# Side-chain swaps in a nanobody against a PepSY domain-containing protein

The starting design was a 119-residue nanobody (VHH) modelled against a PepSY domain-containing protein from Alphaproteobacteria, with all three of its CDR loops resting on the target. Every structure and outcome described here is a computed prediction that has not been verified by measurement.

Target sequence, possibly one domain of the protein: MSTAVFGLFSSFGGLVANAQTSDVEDVKNLLAAQVRDQGHTCDEPQSATKEENLSKPDEEVWDLECEDATYRVKLVPDMAAEIEKIE

Starting nanobody: QVQLQESGGGLVQSGGSLRLSCAASRNLSLHIFMGWYRQAPGNQRELVASINVLDNIYYVDSVKGRFTISRDIAENTVYLQMNSLNPEDTAVYYCKGNMLENGRFRSYWGKGTQVTVSS

In silico complex, binder last:
Amino acid sequence: MSTAVFGLFSSFGGLVANAQTSDVEDVKNLLAAQVRDQGHTCDEPQSATKEENLSKPDEEVWDLECEDATYRVKLVPDMAAEIEKIE
Amino acid sequence: QVQLQESGGGLVQSGGSLRLSCAASRNLSLHIFMGWYRQAPGNQRELVASINVLDNIYYVDSVKGRFTISRDIAENTVYLQMNSLNPEDTAVYYCKGNMLENGRFRSYWGKGTQVTVSS
């Protein structure tokens, strides 16, 4: 295995999407809080995934996976989220 | 409490460039959606470019290849680099952010910055 001395860190200077693991964790926790505020359980949120095929730029649809269920969350400007419990 | 302040507008010749900035008063990681909109006189406000908390990006067809949206989390700022400007880009440009707050996906708008492209 090549050392990370210059190849890896040189690649580190390349442009990668600015999204980071902490950003994914943040959106997961924000969605979980919203789902709970709207009366759902959402035990132990585990992941959040954007559903590209269901999303519009300003009306994104997210699937929030919790231990109890997956919640499909549509974010509509200036409204409460549209939440559908899946499974 | 939440404020968005645009800057960087002005008068520029056709073919020129401008960089718009949108400084946010709250952490950008709380803005699940950030977008640049524009409104020319007599027209409705249209979404030009957007970036979400995961850096998923959208551009309207008329600006693809010419405009670049980006964000700097450390500076709480979203940018719109506008290259190869033409007179049809003349408009007031608005920054919008959305965050989950008090049970709603609330919209926050800046006051706008004028961009004028002369031929």

Numbering is sequential along each chain and follows no antibody scheme. The binder's I32, V53 and L54 lay against a hydrophobic patch formed by target V24, V27, L30, W62 and L75. Binder F33, L47 and Y58 gathered around P57 in a target loop, while binder N52 hydrogen-bonded to target E60 and binder R71 formed a salt bridge with target D23. CDR3 reached from the target's helical Q34 to its L75–M79 loop, where binder F105 paired backbone to backbone with target D78 and M79.

Each design was made by swapping binder residues in the current lead, initially this starting design, and was compared with that lead.

## D55→N and F105→I

This pair ranked far worse and was dropped. Position 55 in CDR2 had no steady target contact in either form. In CDR3, I105 kept the backbone pairing and the packing against target L75 and V76, and also reached P77 and A81. Binder Y37, K96 and N98 gained polar contacts with target D58, while binder R104 stopped packing against target D78. These contacts did not explain the loss.

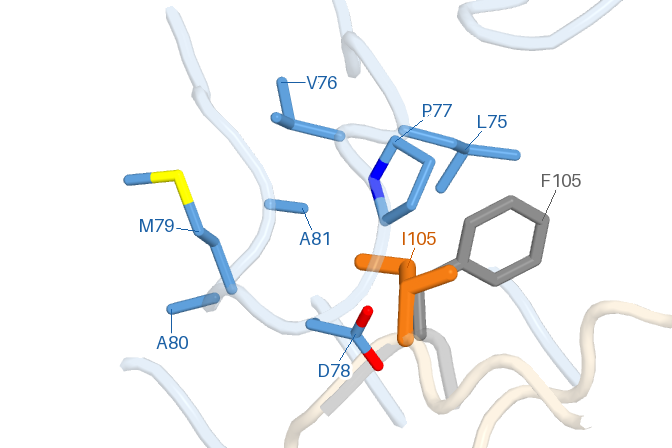
F105→I beside target L75 through A81, with the old side chain gray, the new one orange and target residues blue. In every panel, a dashed line is a polar contact in that particular model; some don't hold up in repeat predictions, and the text doesn't count them.

## F33→P and S50→P

Predicted affinity decreased sharply. F33 in CDR1 had covered target P57 and D58, and S50 in CDR2 had grazed P57, but the new design could not be placed reliably. Proline restricts the backbone and lacks an amide hydrogen, so either swap may have distorted the binding loops.

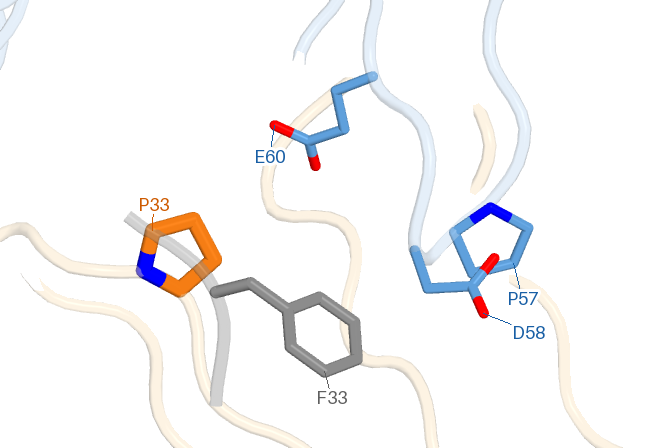
F33→P laid onto the earlier design's pose, near target P57, D58 and E60.

## Y58→F and R104→L

The design ranked better and became the current lead, carrying both swaps forward. F58 in CDR2 rested on target P57 as tyrosine had. In CDR3, R104 had touched target D78 and M79 and hydrogen-bonded to the D78 backbone, whereas L104 lay against M79 and A80. Binder V53 also gained contact with target W62. Leucine plausibly suited its nonpolar neighbours, though neither swap was tested alone.

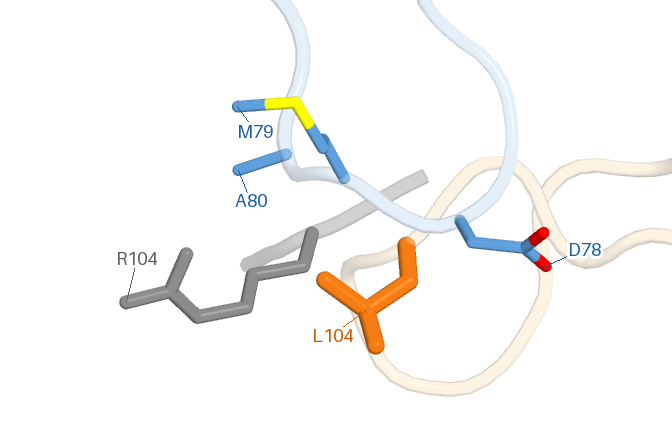
R104→L beside target D78, M79 and A80.

## F58→P

This design was expected to be a weaker binder, so F58 stayed. P58 still touched target P57, and binder N56 gained a hydrogen bond to target E52. An aromatic face often packs well against a proline ring, so losing that arrangement, or constraining the CDR2 backbone, may have outweighed the new bond.

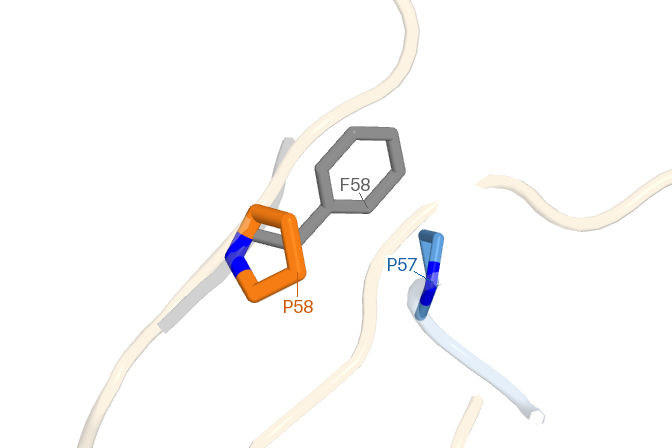
F58→P next to target P57.

## V53→I

Predicted affinity increased, and I53 joined the current lead. Valine at this CDR2 position had touched target D23, V27 and W62. Isoleucine kept V27 and W62, while the neighbouring binder L54 took up the D23 contact and binder S29 lost a hydrogen bond to target D26. The extra carbon probably filled the space beside the hydrophobic patch more fully.

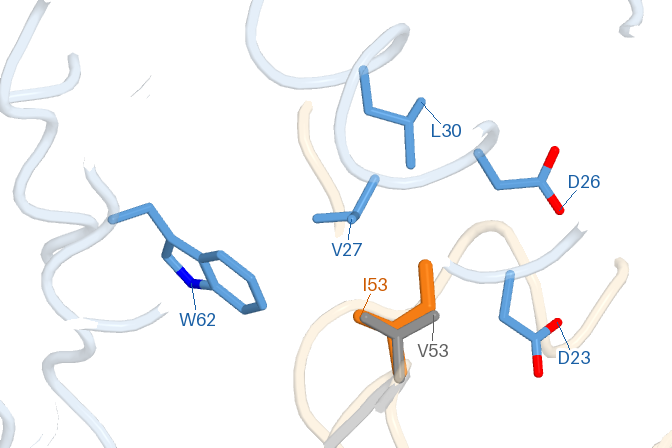
V53→I among target D23, D26, V27, L30 and W62.

## I57→E

The design ranked about the same, leaving the current lead unchanged. Neither isoleucine nor glutamate at this CDR2 position made steady contact with the target, which probably explained why a new charge mattered so little.

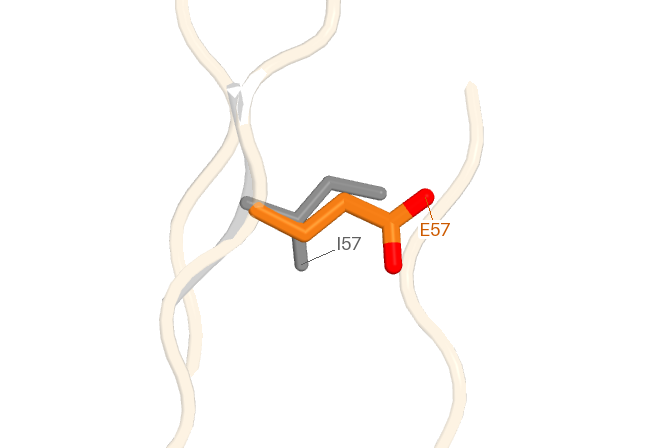
I57→E, with no target residue close enough to be drawn.

## I53→A and N98→I

Together these swaps ranked far worse. I53 had packed against target V27 and W62, while N98 in CDR3 had only brushed target P77. No dependable binding arrangement emerged afterwards. Alanine may have left a gap at the hydrophobic patch, but its effect could not be separated from that of I98.

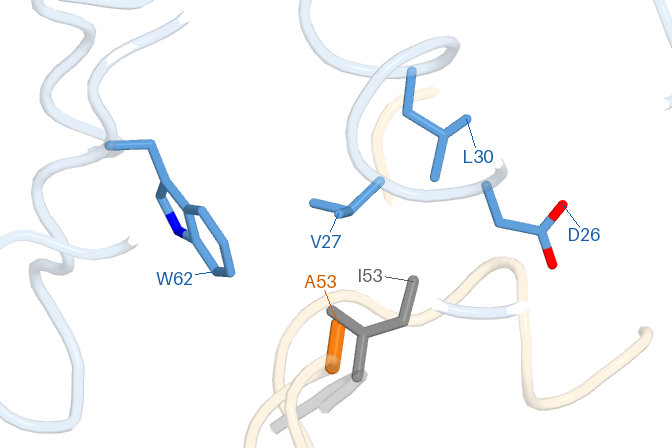
I53→A laid onto the earlier design's pose, near target D26, V27, L30 and W62.

## L104→M and S107→D

A much weaker binder was predicted. M104 touched target M79 and A80 just as leucine had. Further along CDR3, S107 had hydrogen-bonded to target D78 through both backbone and side chain. D107 kept only the backbone bond and put a negative charge beside that aspartate, while binder I53 lost contact with target W62. Charge repulsion was a likely cause, although this design did not isolate it.

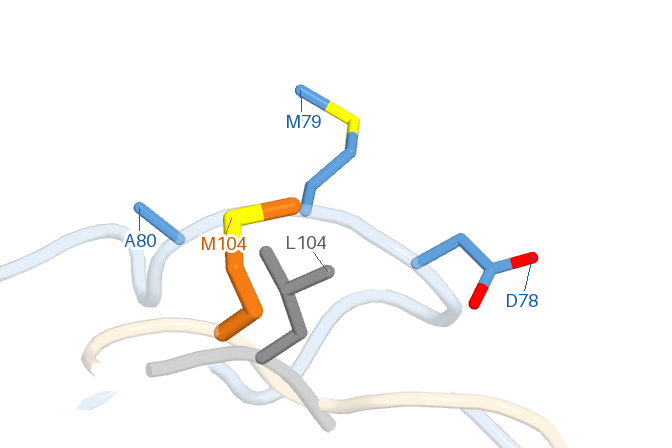
L104→M beside target D78, M79 and A80.

## F105→H and S107→D

Predicted affinity decreased greatly, and the nanobody's position became uncertain. F105 had packed against target L75 and V76, and both original residues had hydrogen-bonded to target D78. A more polar ring on a nonpolar surface and an acid beside an acid could each have loosened CDR3.

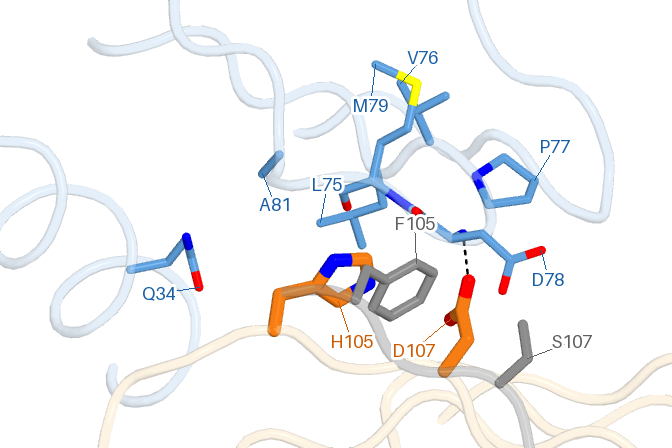
F105→H and S107→D near target Q34, L75, V76, D78 and M79.

## L54→I and S107→I

This design ranked far worse than the current lead. L54 in CDR2 had lain against target D23, V24 and W62, and S107 had bonded to target D78; the new complex was too uncertain to assign contacts. Isoleucine branches closer to the backbone than leucine and lacks serine's hydroxyl, so altered shape, a lost hydrogen bond or both may have been responsible.

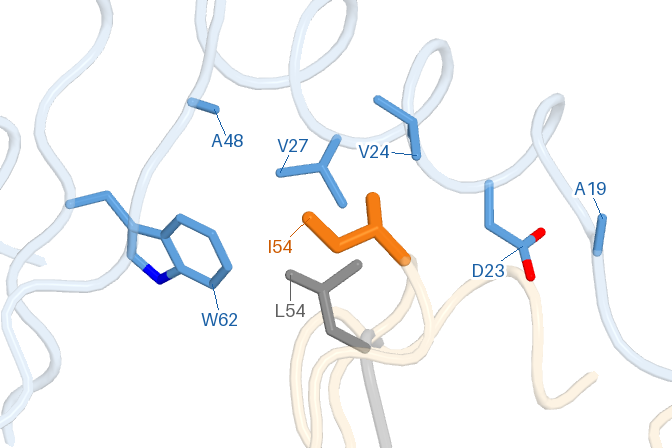
L54→I among target D23, V24, V27 and W62.

## F33→N and G103→D

The result was expected to be a far weaker binder. N33 traded the ring's packing against target P57 and D58 for a hydrogen bond to target E60. In CDR3, D103 lost glycine's backbone bond to target Q34 and only skimmed Q34 and M79 through A81. Binder I32 also lost target L30, though binder F105 gained target P77. The new contacts apparently did not make up for the old ones.

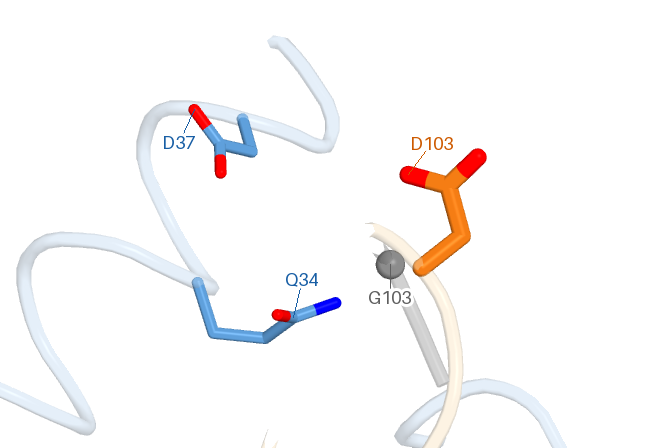
G103→D near target Q34 and D37.

## I32→F and E101→Y

This pair ranked better, and both swaps were carried into the current lead. I32 in CDR1 had touched target L30 and L75, whereas F32 also reached V27, L31 and W62, spanning helix, strand and loop. Position 101 in CDR3 had no steady target contact before or after.

Nearby packing shifted as well. Binder L30 met target L30, binder L54 met target V27 and binder F105 met target P77, while binder I53 lost target W62 and binder L100 lost target L30. Fuller coverage of the hydrophobic patch by the ring was a plausible explanation, but a contribution from Y101 could not be excluded.

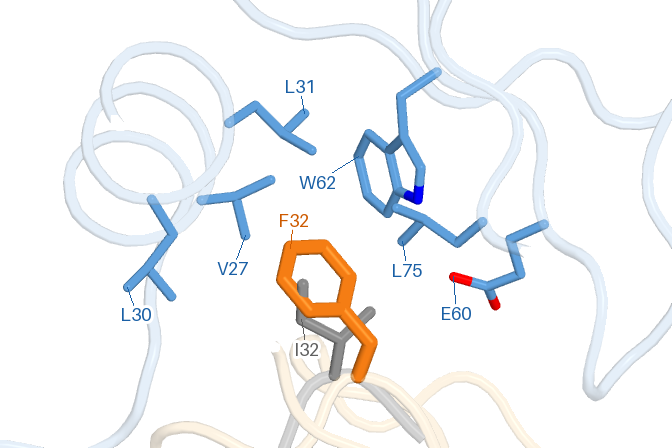
I32→F among target V27, L30, L31, E60, W62 and L75.

## S107→D

On its own, this swap decreased predicted affinity steeply. Serine had hydrogen-bonded to target D78, and with aspartate the nanobody had no convincing placement. The swap was therefore harmful by itself in this lead, supporting the inference that like charges had hurt both earlier designs containing D107.

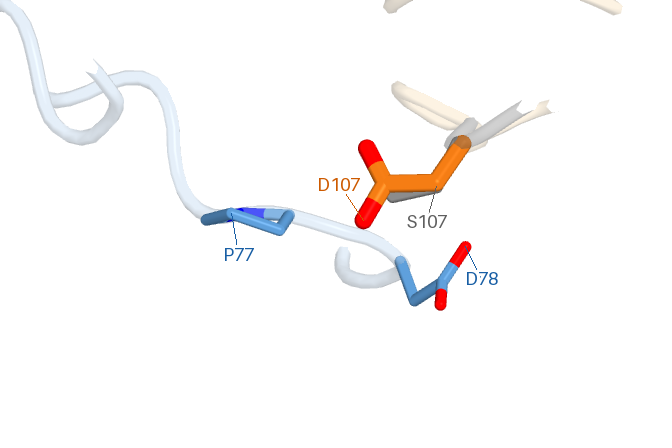
S107→D beside target P77 and D78.

## F32→S and F58→Y

The design ranked far worse and gave no reliable complex. Serine was probably too small and polar to replace F32 among target V27, L30, L31, W62 and L75. Y58 restored a residue that had packed against target P57 in the starting design, making position 32 the likelier source of the loss.

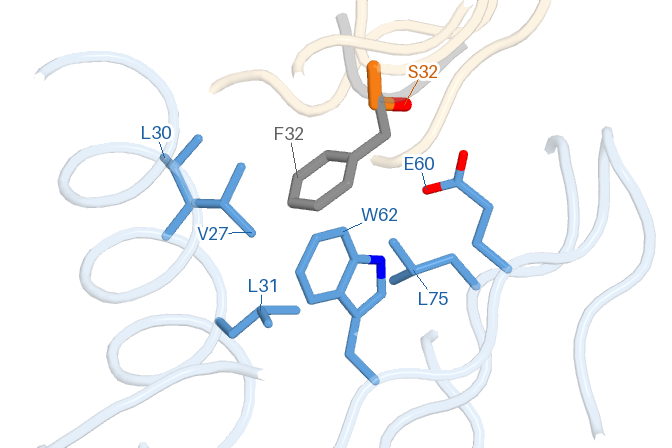
F32→S among target V27, L30, L31, E60, W62 and L75.

## L104→F and F105→L

Exchanging these CDR3 neighbours was expected to give a much weaker binder. F104 kept target M79 but lost A80, while L105 retained the backbone pairing and the packing against target L75, V76 and P77. Binder L30 and L100 lost target L30 and L75 respectively, and binder N98 gained a hydrogen bond to target D58. As with I105 earlier, an aliphatic side chain may have reached the same partners without fitting as well as the ring, though both designs carried a second swap.

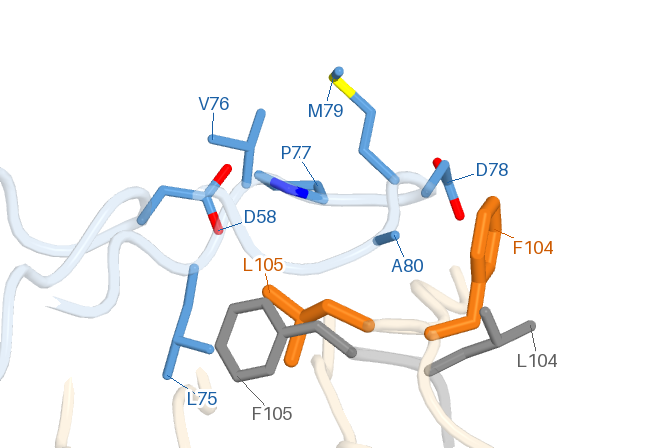
L104→F and F105→L near target D58 and L75 through A80.

## F32→Y

Predicted affinity decreased by a wide margin. F32 had nestled among target V27, L30, L31, W62 and L75, but the tyrosine design could not be positioned with confidence. The only addition was a hydroxyl, suggesting that the site lacked either room or a suitable hydrogen-bond partner at the ring's tip.

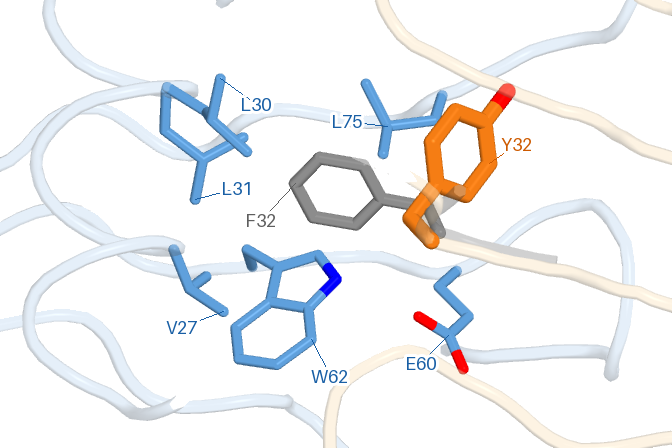
F32→Y laid onto the earlier design's pose, among target V27, L30, L31, E60, W62 and L75.

## L54→A and L100→D

These swaps ranked far worse, leaving the binding arrangement unresolved. L54 had covered target D23, V24, V27 and W62, and L100 in CDR3 had lain against target Q34 and L75. Shortening one leucine and replacing the other with an acid probably removed nonpolar packing in both loops.

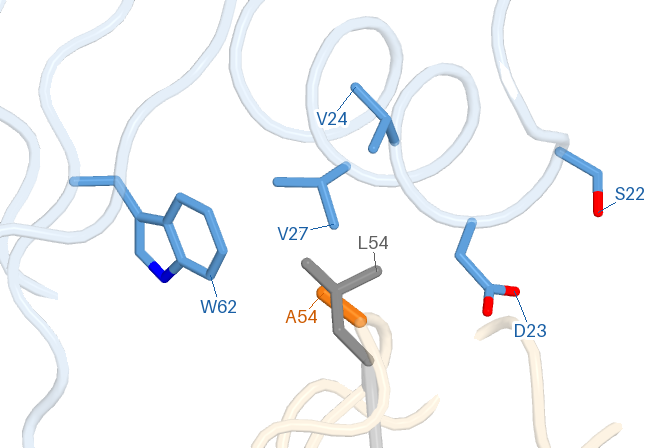
L54→A near target S22, D23, V24, V27 and W62.

## I53→S and R106→Q

A far weaker binder was expected from this pair. I53 had packed against target S22 and V27, whereas S53 only grazed D23 and V27. Position 106 in CDR3 stayed in marginal contact with target D78. Binder R71 gained a salt bridge to target D23 and binder L100 regained target L30, without rescuing the design. Alongside the alanine and valine results, this suggested that position 53 needed nonpolar bulk, although Q106 may have contributed.

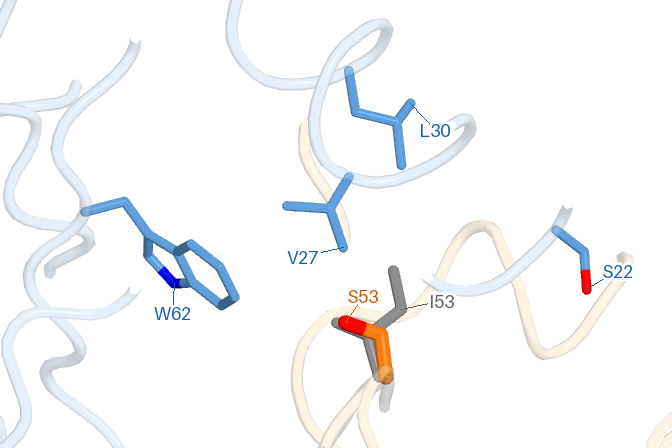
I53→S near target S22, V27, L30 and W62.

## F32→R

Arginine ranked far worse, and F32 was retained. No trustworthy placement was found for the new design. Taking the ring's place among target V27, L30, L31, W62 and L75 would have meant burying a charge in nonpolar surroundings, which was probably too costly even with target E60 nearby.

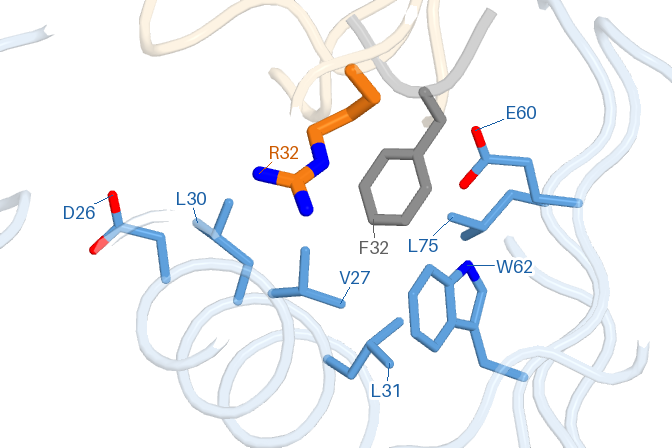
F32→R among target D26, V27, L30, L31, E60, W62 and L75.

## The final design: I32→F, V53→I, Y58→F, E101→Y and R104→L

The best design overall combined these swaps. It ranked far better than the starting nanobody, and its interface was predicted with confidence.

Final nanobody: QVQLQESGGGLVQSGGSLRLSCAASRNLSLHFFMGWYRQAPGNQRELVASINILDNIFYVDSVKGRFTISRDIAENTVYLQMNSLNPEDTAVYYCKGNMLYNGLFRSYWGKGTQVTVSS

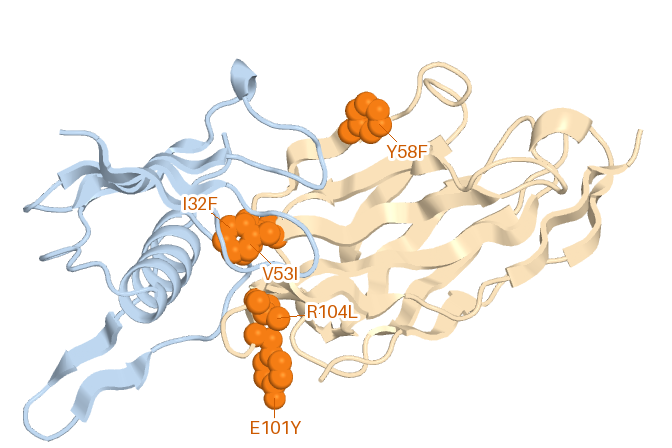
The whole final complex, with the target pale blue, the binder pale orange and side chains that differ from the start as orange spheres.

The predictions favored closely fitted nonpolar side chains over the target's patch around V27, L30, L31, W62 and L75. Phenylalanine suited binder position 32, supported by isoleucine at 53 and leucine at 54. Around target P57, the favored design placed phenylalanines at binder positions 33 and 58 beside framework L47. Polar contacts flanked them, with binder N52 hydrogen-bonding to target E60 and binder K96 forming a salt bridge with target D58.

In CDR3, the predictions favored L104 against target M79 and A80, F105 against target L75 through P77 with its backbone paired to that loop, and a small hydrogen-bonding serine at 107 facing target D78. Binder L100 and G103 contacted target Q34. The preferences at 32, 53 and 107, and against proline at 58, were supported by single swaps; the others rested on paired swaps or contacts alone and were less certain.

The clearest things to avoid in the binder were a hydroxyl or charge at 32 and an acid at 107. Designs that introduced proline, shrank 53 or 54, or replaced the phenylalanine at 33 or 105 also ranked worse. Added hydrogen bonds and salt bridges were no assurance of higher predicted affinity, which appeared to depend more on how well each side chain's shape and polarity matched the target surface.